Interviewer: The target is a ChlI/MoxR AAA lid domain-containing protein from a Planctomycetaceae bacterium, and the design is a 71-residue minibinder.

Target sequence: MVKDILVEPQLLEYIAKIIVNTRENQFLYLGASPRASLALLTASKAFAAIRGRDFVTPEDIKEASYAVLRHRVMVSPEREMEGLTADEIIKQILETIEIPR

Starting design: HNEEEEEERIRRELRMELAKLVAEFLRLDYMIDRIERGEGESERSERRHRRLEKRFDEVNRMIMEVISALA

Structure prediction before any mutation:
Amino acid sequence: MVKDILVEPQLLEYIAKIIVNTRENQFLYLGASPRASLALLTASKAFAAIRGRDFVTPEDIKEASYAVLRHRVMVSPEREMEGLTADEIIKQILETIEIPR
Amino acid sequence: HNEEEEEERIRRELRMELAKLVAEFLRLDYMIDRIERGEGESERSERRHRRLEKRFDEVNRMIMEVISALA
């Protein structure tokens, strides 16, 4: 029997919202593809397991978001010239999306 | 060896293996994403993409197996 790390439905929704936001974000020339959802979920579960937990927290997802999304999104040339980085946009996205309690 | 000490050693080894697998997983994800976004349709690029996809699936499965062992 395969045991798994618990991911509450609200956190699955959070992951989906993050990915959708990268595709709709006006500061990004190119957003993340649907494959990023799998990568984010897998990385989040792995972070939880490494830390000795059998469940994912919002912090696991936030950390995974930087690792996964940093190179999957492309900052628009105009914003990049102003010094805006992918990490700053990812931070904004994570702060904008409300986490269910 | 007492059983508690042996179990802790095994879990530590599994966590180390998991960290290595995650690093490889993220590296593969990056390489596949770059191919899908920017490479043209060539036979060499297509073969590389398929090899990377196969390895990505393998590493994902290995991650899930290690997670199961830790649980």

How does it sit?

Designer: All structures and binding changes here are computed predictions, not observations. Two binder helices lie against a mostly helical site. On the first, Leu18 and Phe25 cover target Ala46, Ile50, Ala39 and Thr42, while Asp29, Asp33 and Glu36 form salt bridges with target Arg72 or Arg35. On the second, Asn60 hydrogen-bonds to target Thr42, and Ile67 rests against target Ile5 and Lys45.

Interviewer: The first step changes tyrosine 30 to glutamate, isoleucine 32 to methionine, glycine 38 to alanine and valine 59 to leucine. What happens?

Designer: It outperforms the start by a wide margin in silico and becomes the baseline. Glu30 keeps the contact with target His71, and Met32 the one with target Arg35. That arginine trades its salt bridge with binder Glu53 for one with Asp29, and binder Ile67 gains target Ala46. Ala38 and Leu59 make no lasting target contact but may stabilize the helices. No mutation can be credited alone.

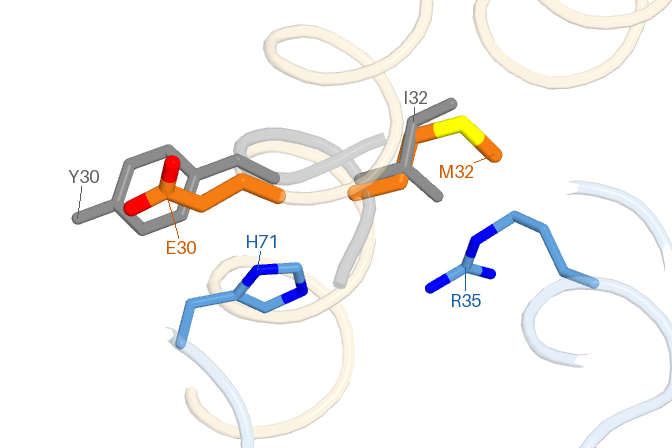
Tyrosine 30 to glutamate and isoleucine 32 to methionine near target Arg35 and His71, with old side chains gray, new ones orange and target residues blue. Throughout, dashed lines are the polar contacts of just the one model drawn; the text counts only contacts that most of the models share.

Interviewer: What about asparagine 2 to proline, arginine 11 to lysine, alanine 69 to methionine and alanine 71 to valine?

Designer: This is expected to be a stronger binder, so all four carry forward. Only position 71, at the binder's tip, steadily meets the target. Alanine touches target Lys3, whereas valine also reaches target Asp54. The extra bulk plausibly fills space against those loops.

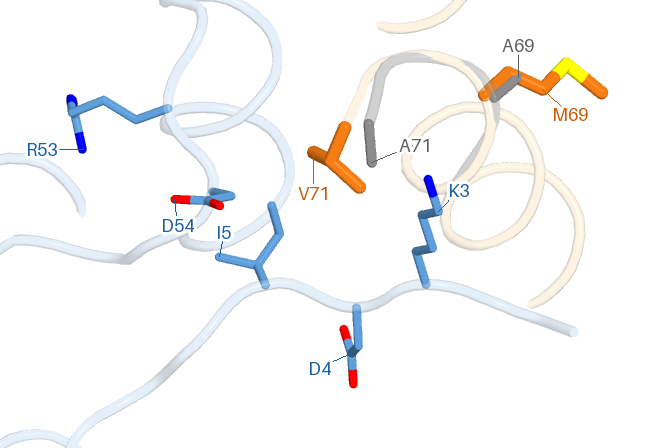
Alanine 71 to valine and alanine 69 to methionine, with target Lys3, Ile5 and Asp54.

Interviewer: Next come aspartate 29 to glycine, glutamate 30 to glycine, arginine 37 to leucine and phenylalanine 56 to tyrosine.

Designer: The variant underperforms in silico, and the baseline stays. Gly29 loses the salt bridges to target Arg35 and Arg72, Gly30 leaves target His71, and Tyr56 slips off target Arg35. Leu37 settles against target Leu30, apparently without compensating. Adjacent glycines may also loosen the helix.

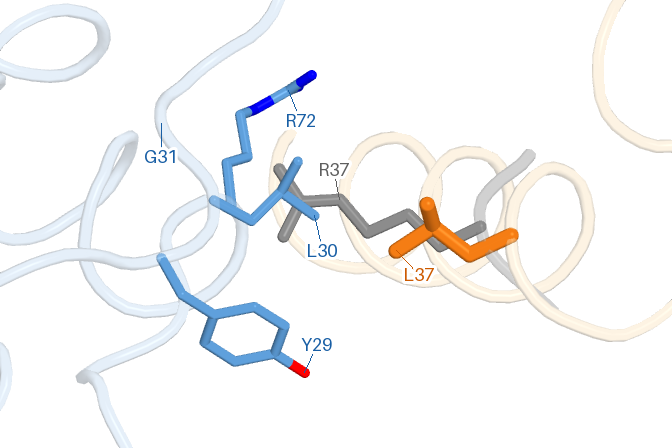
Arginine 37 to leucine, with target Leu30 and Arg72.

Interviewer: And aspartate 29 to serine, asparagine 60 to glutamine and isoleucine 67 to valine?

Designer: That is expected to be a much weaker binder. Ser29 replaces its salt bridges with a hydrogen bond to target Arg72, while Gln60 still bonds to target Thr42. Val67, a carbon smaller, keeps target Ile5 and Ala49 but loses Lys45 and Ala46. Either loss could contribute.

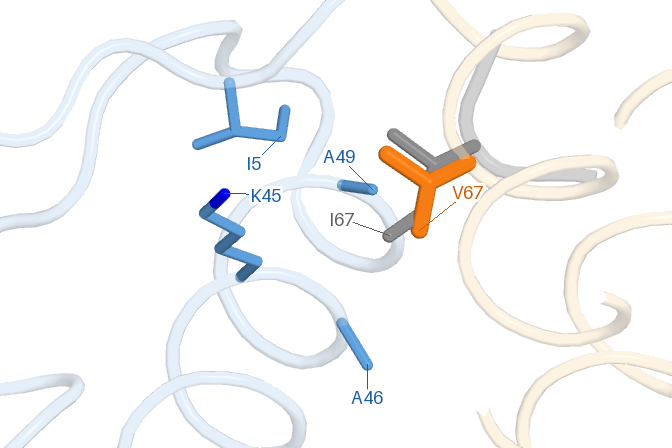
Isoleucine 67 to valine, with target Ile5, Lys45, Ala46 and Ala49.

Interviewer: How does it fare with arginine 15 to isoleucine, phenylalanine 25 to tryptophan, leucine 26 to arginine and asparagine 60 to methionine?

Designer: It underperforms badly in silico, with no reliable placement on the target. In the baseline, Arg15 hydrogen-bonds to the backbone of target Ile50 and Asn60 to target Thr42, which neither replacement side chain can do. Tryptophan may crowd target Ala39 and Thr42, and Arg26 brings charge to a nonpolar patch.

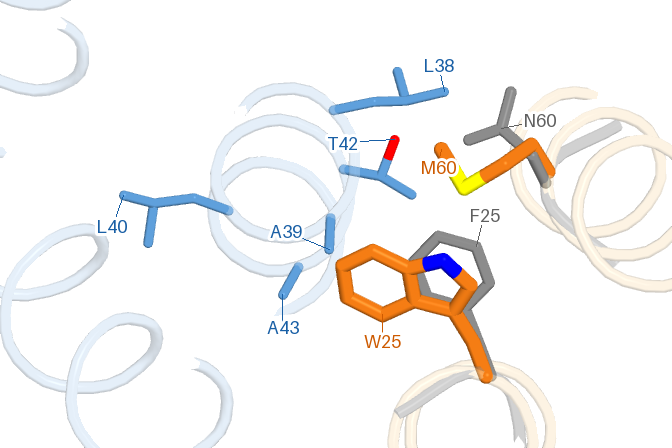
Phenylalanine 25 to tryptophan and asparagine 60 to methionine, laid onto the earlier pose beside target Ala39 and Thr42.

Interviewer: Suppose we change glutamate 30 to asparagine, glutamate 36 to arginine and isoleucine 67 to valine.

Designer: We expect a far weaker binder. Asn30 still touches target His71, but Arg36 puts positive charge beside target Arg35, where glutamate makes a salt bridge. Repulsion is a likely cost. Val67 again loses target Lys45.

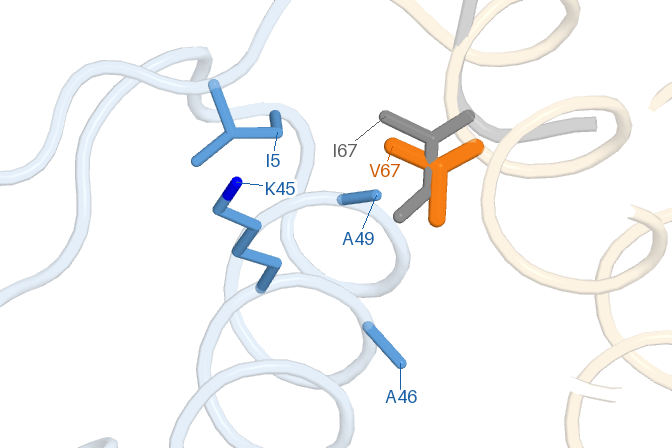
Isoleucine 67 to valine, beside target Ile5, Lys45 and Ala46.

Interviewer: Then alanine 19 to methionine, glutamate 30 to arginine, glutamate 36 to aspartate and isoleucine 67 to methionine?

Designer: In silico, it falls far below the baseline. Asp36 keeps the charge but only grazes target Arg35, suggesting that reach matters too. Binder Asp29 also loses its bridge to that arginine, and Met67 loses target Ile5. Met19 still just brushes target Ile50, and Arg30 stays against target His71.

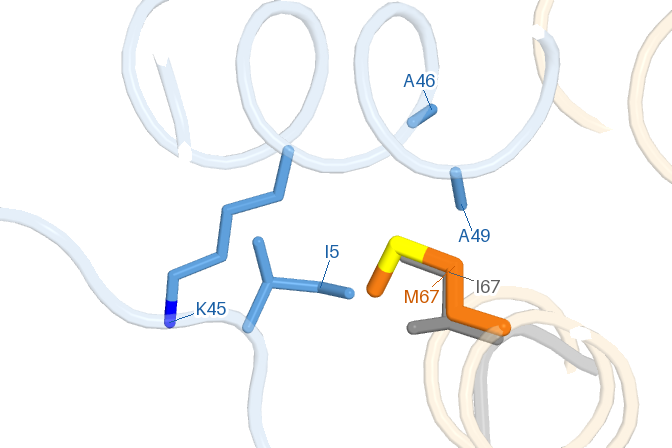
Isoleucine 67 to methionine, with target Ile5, Lys45, Ala46 and Ala49.

Interviewer: What of alanine 19 to glutamine, arginine 37 to phenylalanine and phenylalanine 56 to tyrosine?

Designer: A weaker binder is expected. Gln19 and Phe37 turn glancing contacts with target Ile50 and Leu30 into firmer ones, and Tyr56 remains against target Arg35. Binder Asp33 loses target His71, but the contacts don't clearly explain the decline.

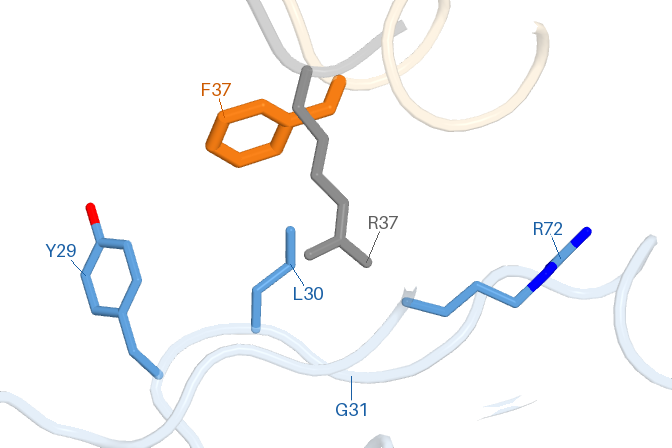
Arginine 37 to phenylalanine, with target Leu30 and Arg72.

Interviewer: Now take arginine 37 to serine, histidine 49 to phenylalanine and phenylalanine 56 to leucine.

Designer: This underperforms heavily in silico, and its position on the target is uncertain. In the baseline, Arg37 and His49 only skim the target, while Phe56 lies against target Arg35. An aromatic ring suits arginine's flat charged group, so losing it is one possible cause.

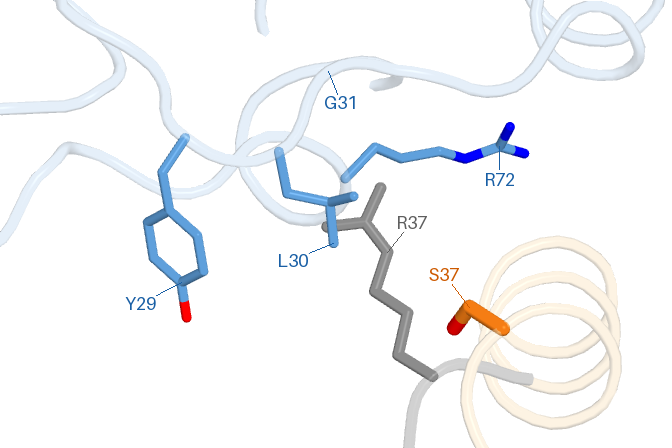
Arginine 37 to serine, with target Leu30 and Arg72.

Interviewer: What comes of aspartate 29 to asparagine, arginine 34 to glutamate and arginine 48 to leucine?

Designer: It outperforms the baseline in silico and replaces it. Asn29 gives up its salt bridges but hydrogen-bonds to target Arg35 and the backbone of target Val68. Unlike aspartate, its amide can donate a hydrogen bond as well as accept one. Binder Glu36 gains a bridge to target Arg72, and Leu26 settles onto target Ala67. Glu34 and Leu48 have no steady target contact, though removing two arginines may help near a positively charged site.

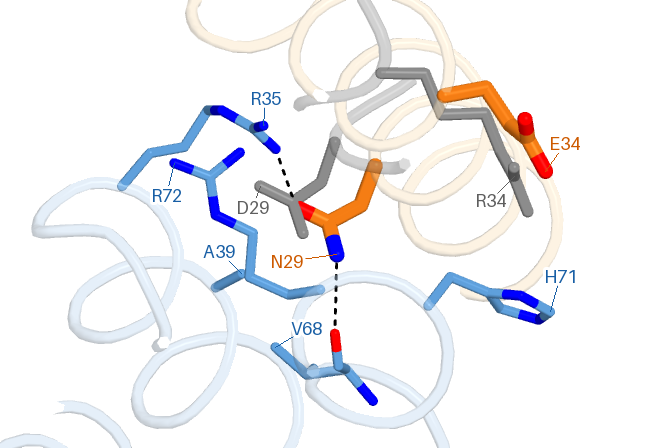
Aspartate 29 to asparagine and arginine 34 to glutamate, with target Arg35, Val68, His71 and Arg72.

Interviewer: And arginine 15 to phenylalanine, alanine 19 to serine, leucine 26 to methionine and glutamate 30 to lysine?

Designer: That is expected to be a much weaker binder, with no dependable docked arrangement. The mutations alter the baseline's contacts with target Ile50, Ala67 and His71 at once. Lys30 reverses a charge near the target's arginines, which may be unfavorable.

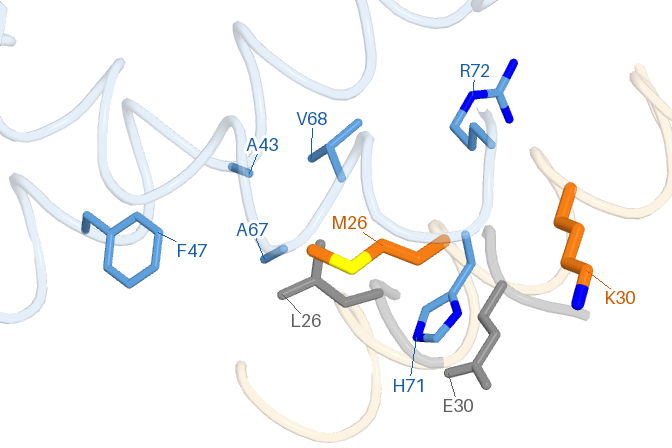
Leucine 26 to methionine and glutamate 30 to lysine, with target Ala67, His71 and Arg72.

Interviewer: How about glutamate 30 to arginine, isoleucine 63 to phenylalanine and leucine 70 to isoleucine?

Designer: It underperforms severely in silico, and the complex cannot be modelled with confidence. Baseline Ile63 sits against target Thr42, where a ring may not fit. Position 30 again turns positive beside target His71, while Leu70 has only a faint contact with target Ala49 to lose.

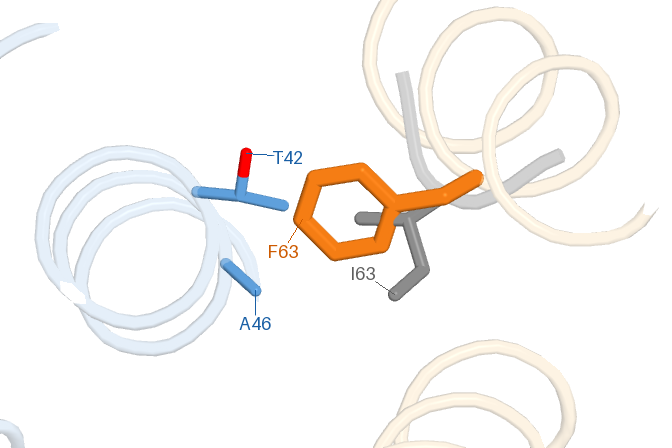
Isoleucine 63 to phenylalanine, laid onto the earlier pose beside target Thr42 and Ala46.

Interviewer: Consider leucine 18 to valine, phenylalanine 25 to tyrosine, methionine 32 to glutamate and arginine 37 to lysine.

Designer: Expect a far weaker binder, again without a trustworthy pose. Valine may fall short of target Ala46 and Ile50, and tyrosine may bury a hydroxyl near target Ala39 and Thr42. The step also replaces Met32, which leans on target Arg35, and Arg37, which in this baseline bonds to the backbone of target His71.

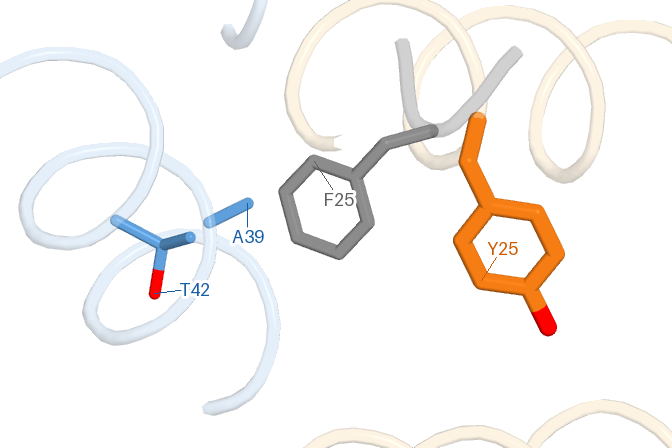
Phenylalanine 25 to tyrosine, laid onto the earlier pose beside target Ala39 and Thr42.

Interviewer: What happens with arginine 37 to alanine, glutamate 39 to glycine and aspartate 57 to asparagine?

Designer: The variant is expected to be a stronger binder and becomes the baseline. Ala37 gives up that backbone bond and a contact with target Met74, merely brushing target Leu30. Gly39, in the binder's loop, and Asn57 make no lasting target contact. Elsewhere, binder Val22 gains target Ala46, and Val71 gains target Asp4 and Ile5. The binder may be seating better overall, and Arg37's contacts appear dispensable.

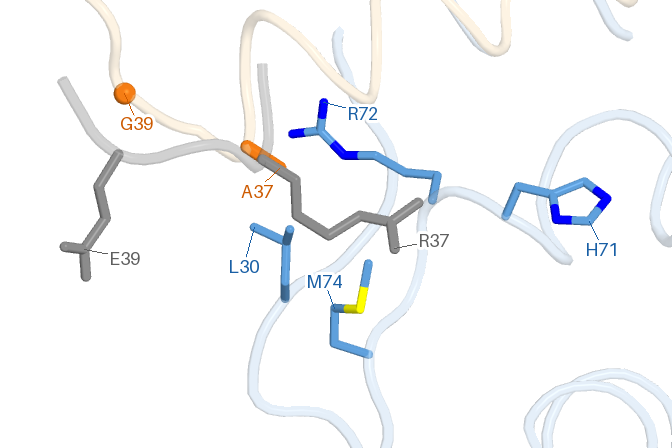
Arginine 37 to alanine and glutamate 39 to glycine, with target Leu30, His71 and Met74.

Interviewer: And leucine 26 to alanine, isoleucine 67 to glycine and valine 71 to threonine?

Designer: It underperforms greatly in silico, leaving the binding mode unresolved. The mutations strip nonpolar bulk that covers target Ala67, Ile5, Lys45 and Ala46, and make the tip more polar. Lost packing is a reasonable inference.

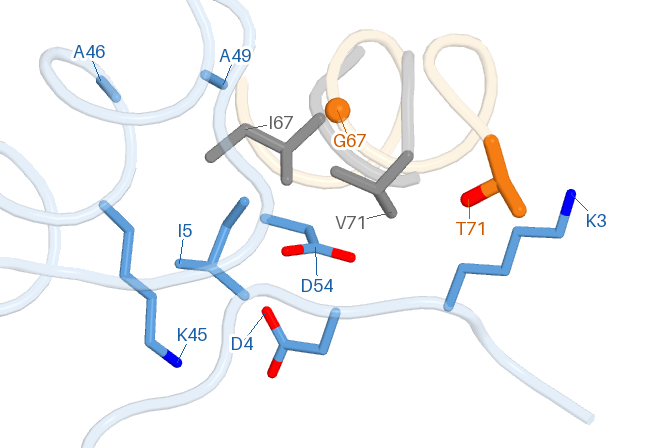
Valine 71 to threonine and isoleucine 67 to glycine, laid onto the earlier pose beside target Ile5, Lys45, Ala46 and Asp54.

Interviewer: Then leucine 18 to phenylalanine, phenylalanine 25 to serine, leucine 70 to isoleucine and valine 71 to glutamate?

Designer: A much weaker binder is expected, and no convincing pose emerges. Serine probably leaves a gap over target Ala39 and Thr42, while Phe18 may crowd target Ala46 and Ile50. Glu71 would bring negative charge near target Asp4 and Asp54.

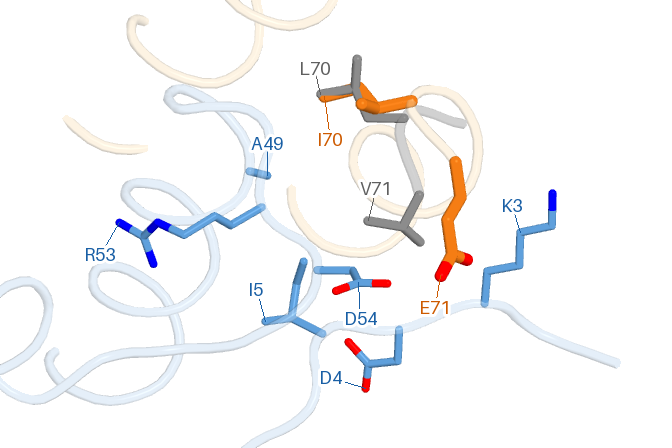
Valine 71 to glutamate and leucine 70 to isoleucine, laid onto the earlier pose beside target Asp4, Ala49 and Asp54.

Interviewer: What about phenylalanine 25 to leucine, asparagine 29 to aspartate, alanine 37 to arginine and valine 71 to alanine?

Designer: This underperforms by a large margin in silico, with no secure placement. Three mutations undo changes from favorable steps, affecting Asn29's hydrogen bonding with target Arg35 and Val71's fit against the target loops. Yet the starting design docks with all three older residues, which casts suspicion on losing the Phe25 ring without isolating it.

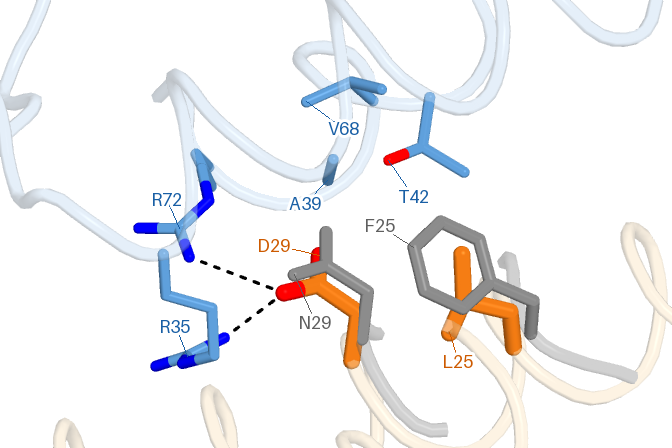
Asparagine 29 to aspartate and phenylalanine 25 to leucine, with target Arg35, Ala39 and Thr42.

Interviewer: Which design comes out best?

Designer: The one from the step that introduces Ala37, Gly39 and Asn57, which also carries the mutations from the three earlier favorable steps. It far outperforms the start in silico, with a confidently predicted interface.

Final design: HPEEEEEERIKRELRMELAKLVAEFLRLNEMMDEIEAAGGESERSERLHRRLEKRFNELNRMIMEVISMLV

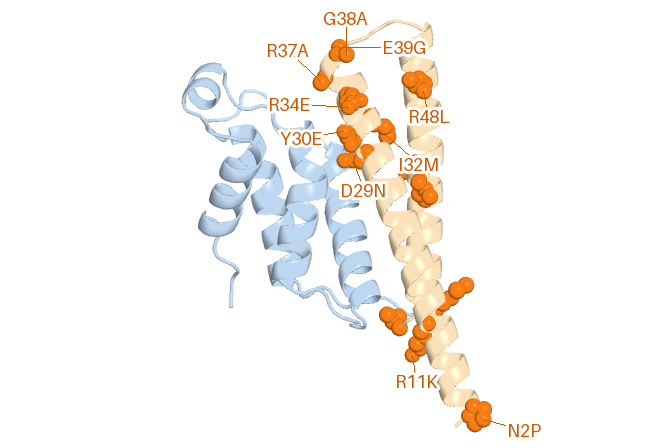
The final complex, with the target pale blue, the binder pale orange and side chains that differ from the start as orange spheres.

Interviewer: So what does this target want from a binder?

Designer: The predictions favor well-fitted nonpolar side chains along the target helix running from Ala39 to Ile50: binder Leu18, Val22, Phe25, Ile63 and Ile67, with Asn60 hydrogen-bonding to target Thr42. Binder Leu26 covers target Ala67, and Val71 fits against the target loops. Around target Arg35 and Arg72, they favor acidic Asp33 and Glu36, an amide at binder position 29, and Met32 and Phe56 alongside. Binder Glu30 suits target His71, and position 37 can be as small as alanine.

Because the mutations come in groups, the cautions are inferences: avoid positive charge at binder positions 30 and 36, shortening Glu36, replacing Phe25 or Ile67, and making the tip polar.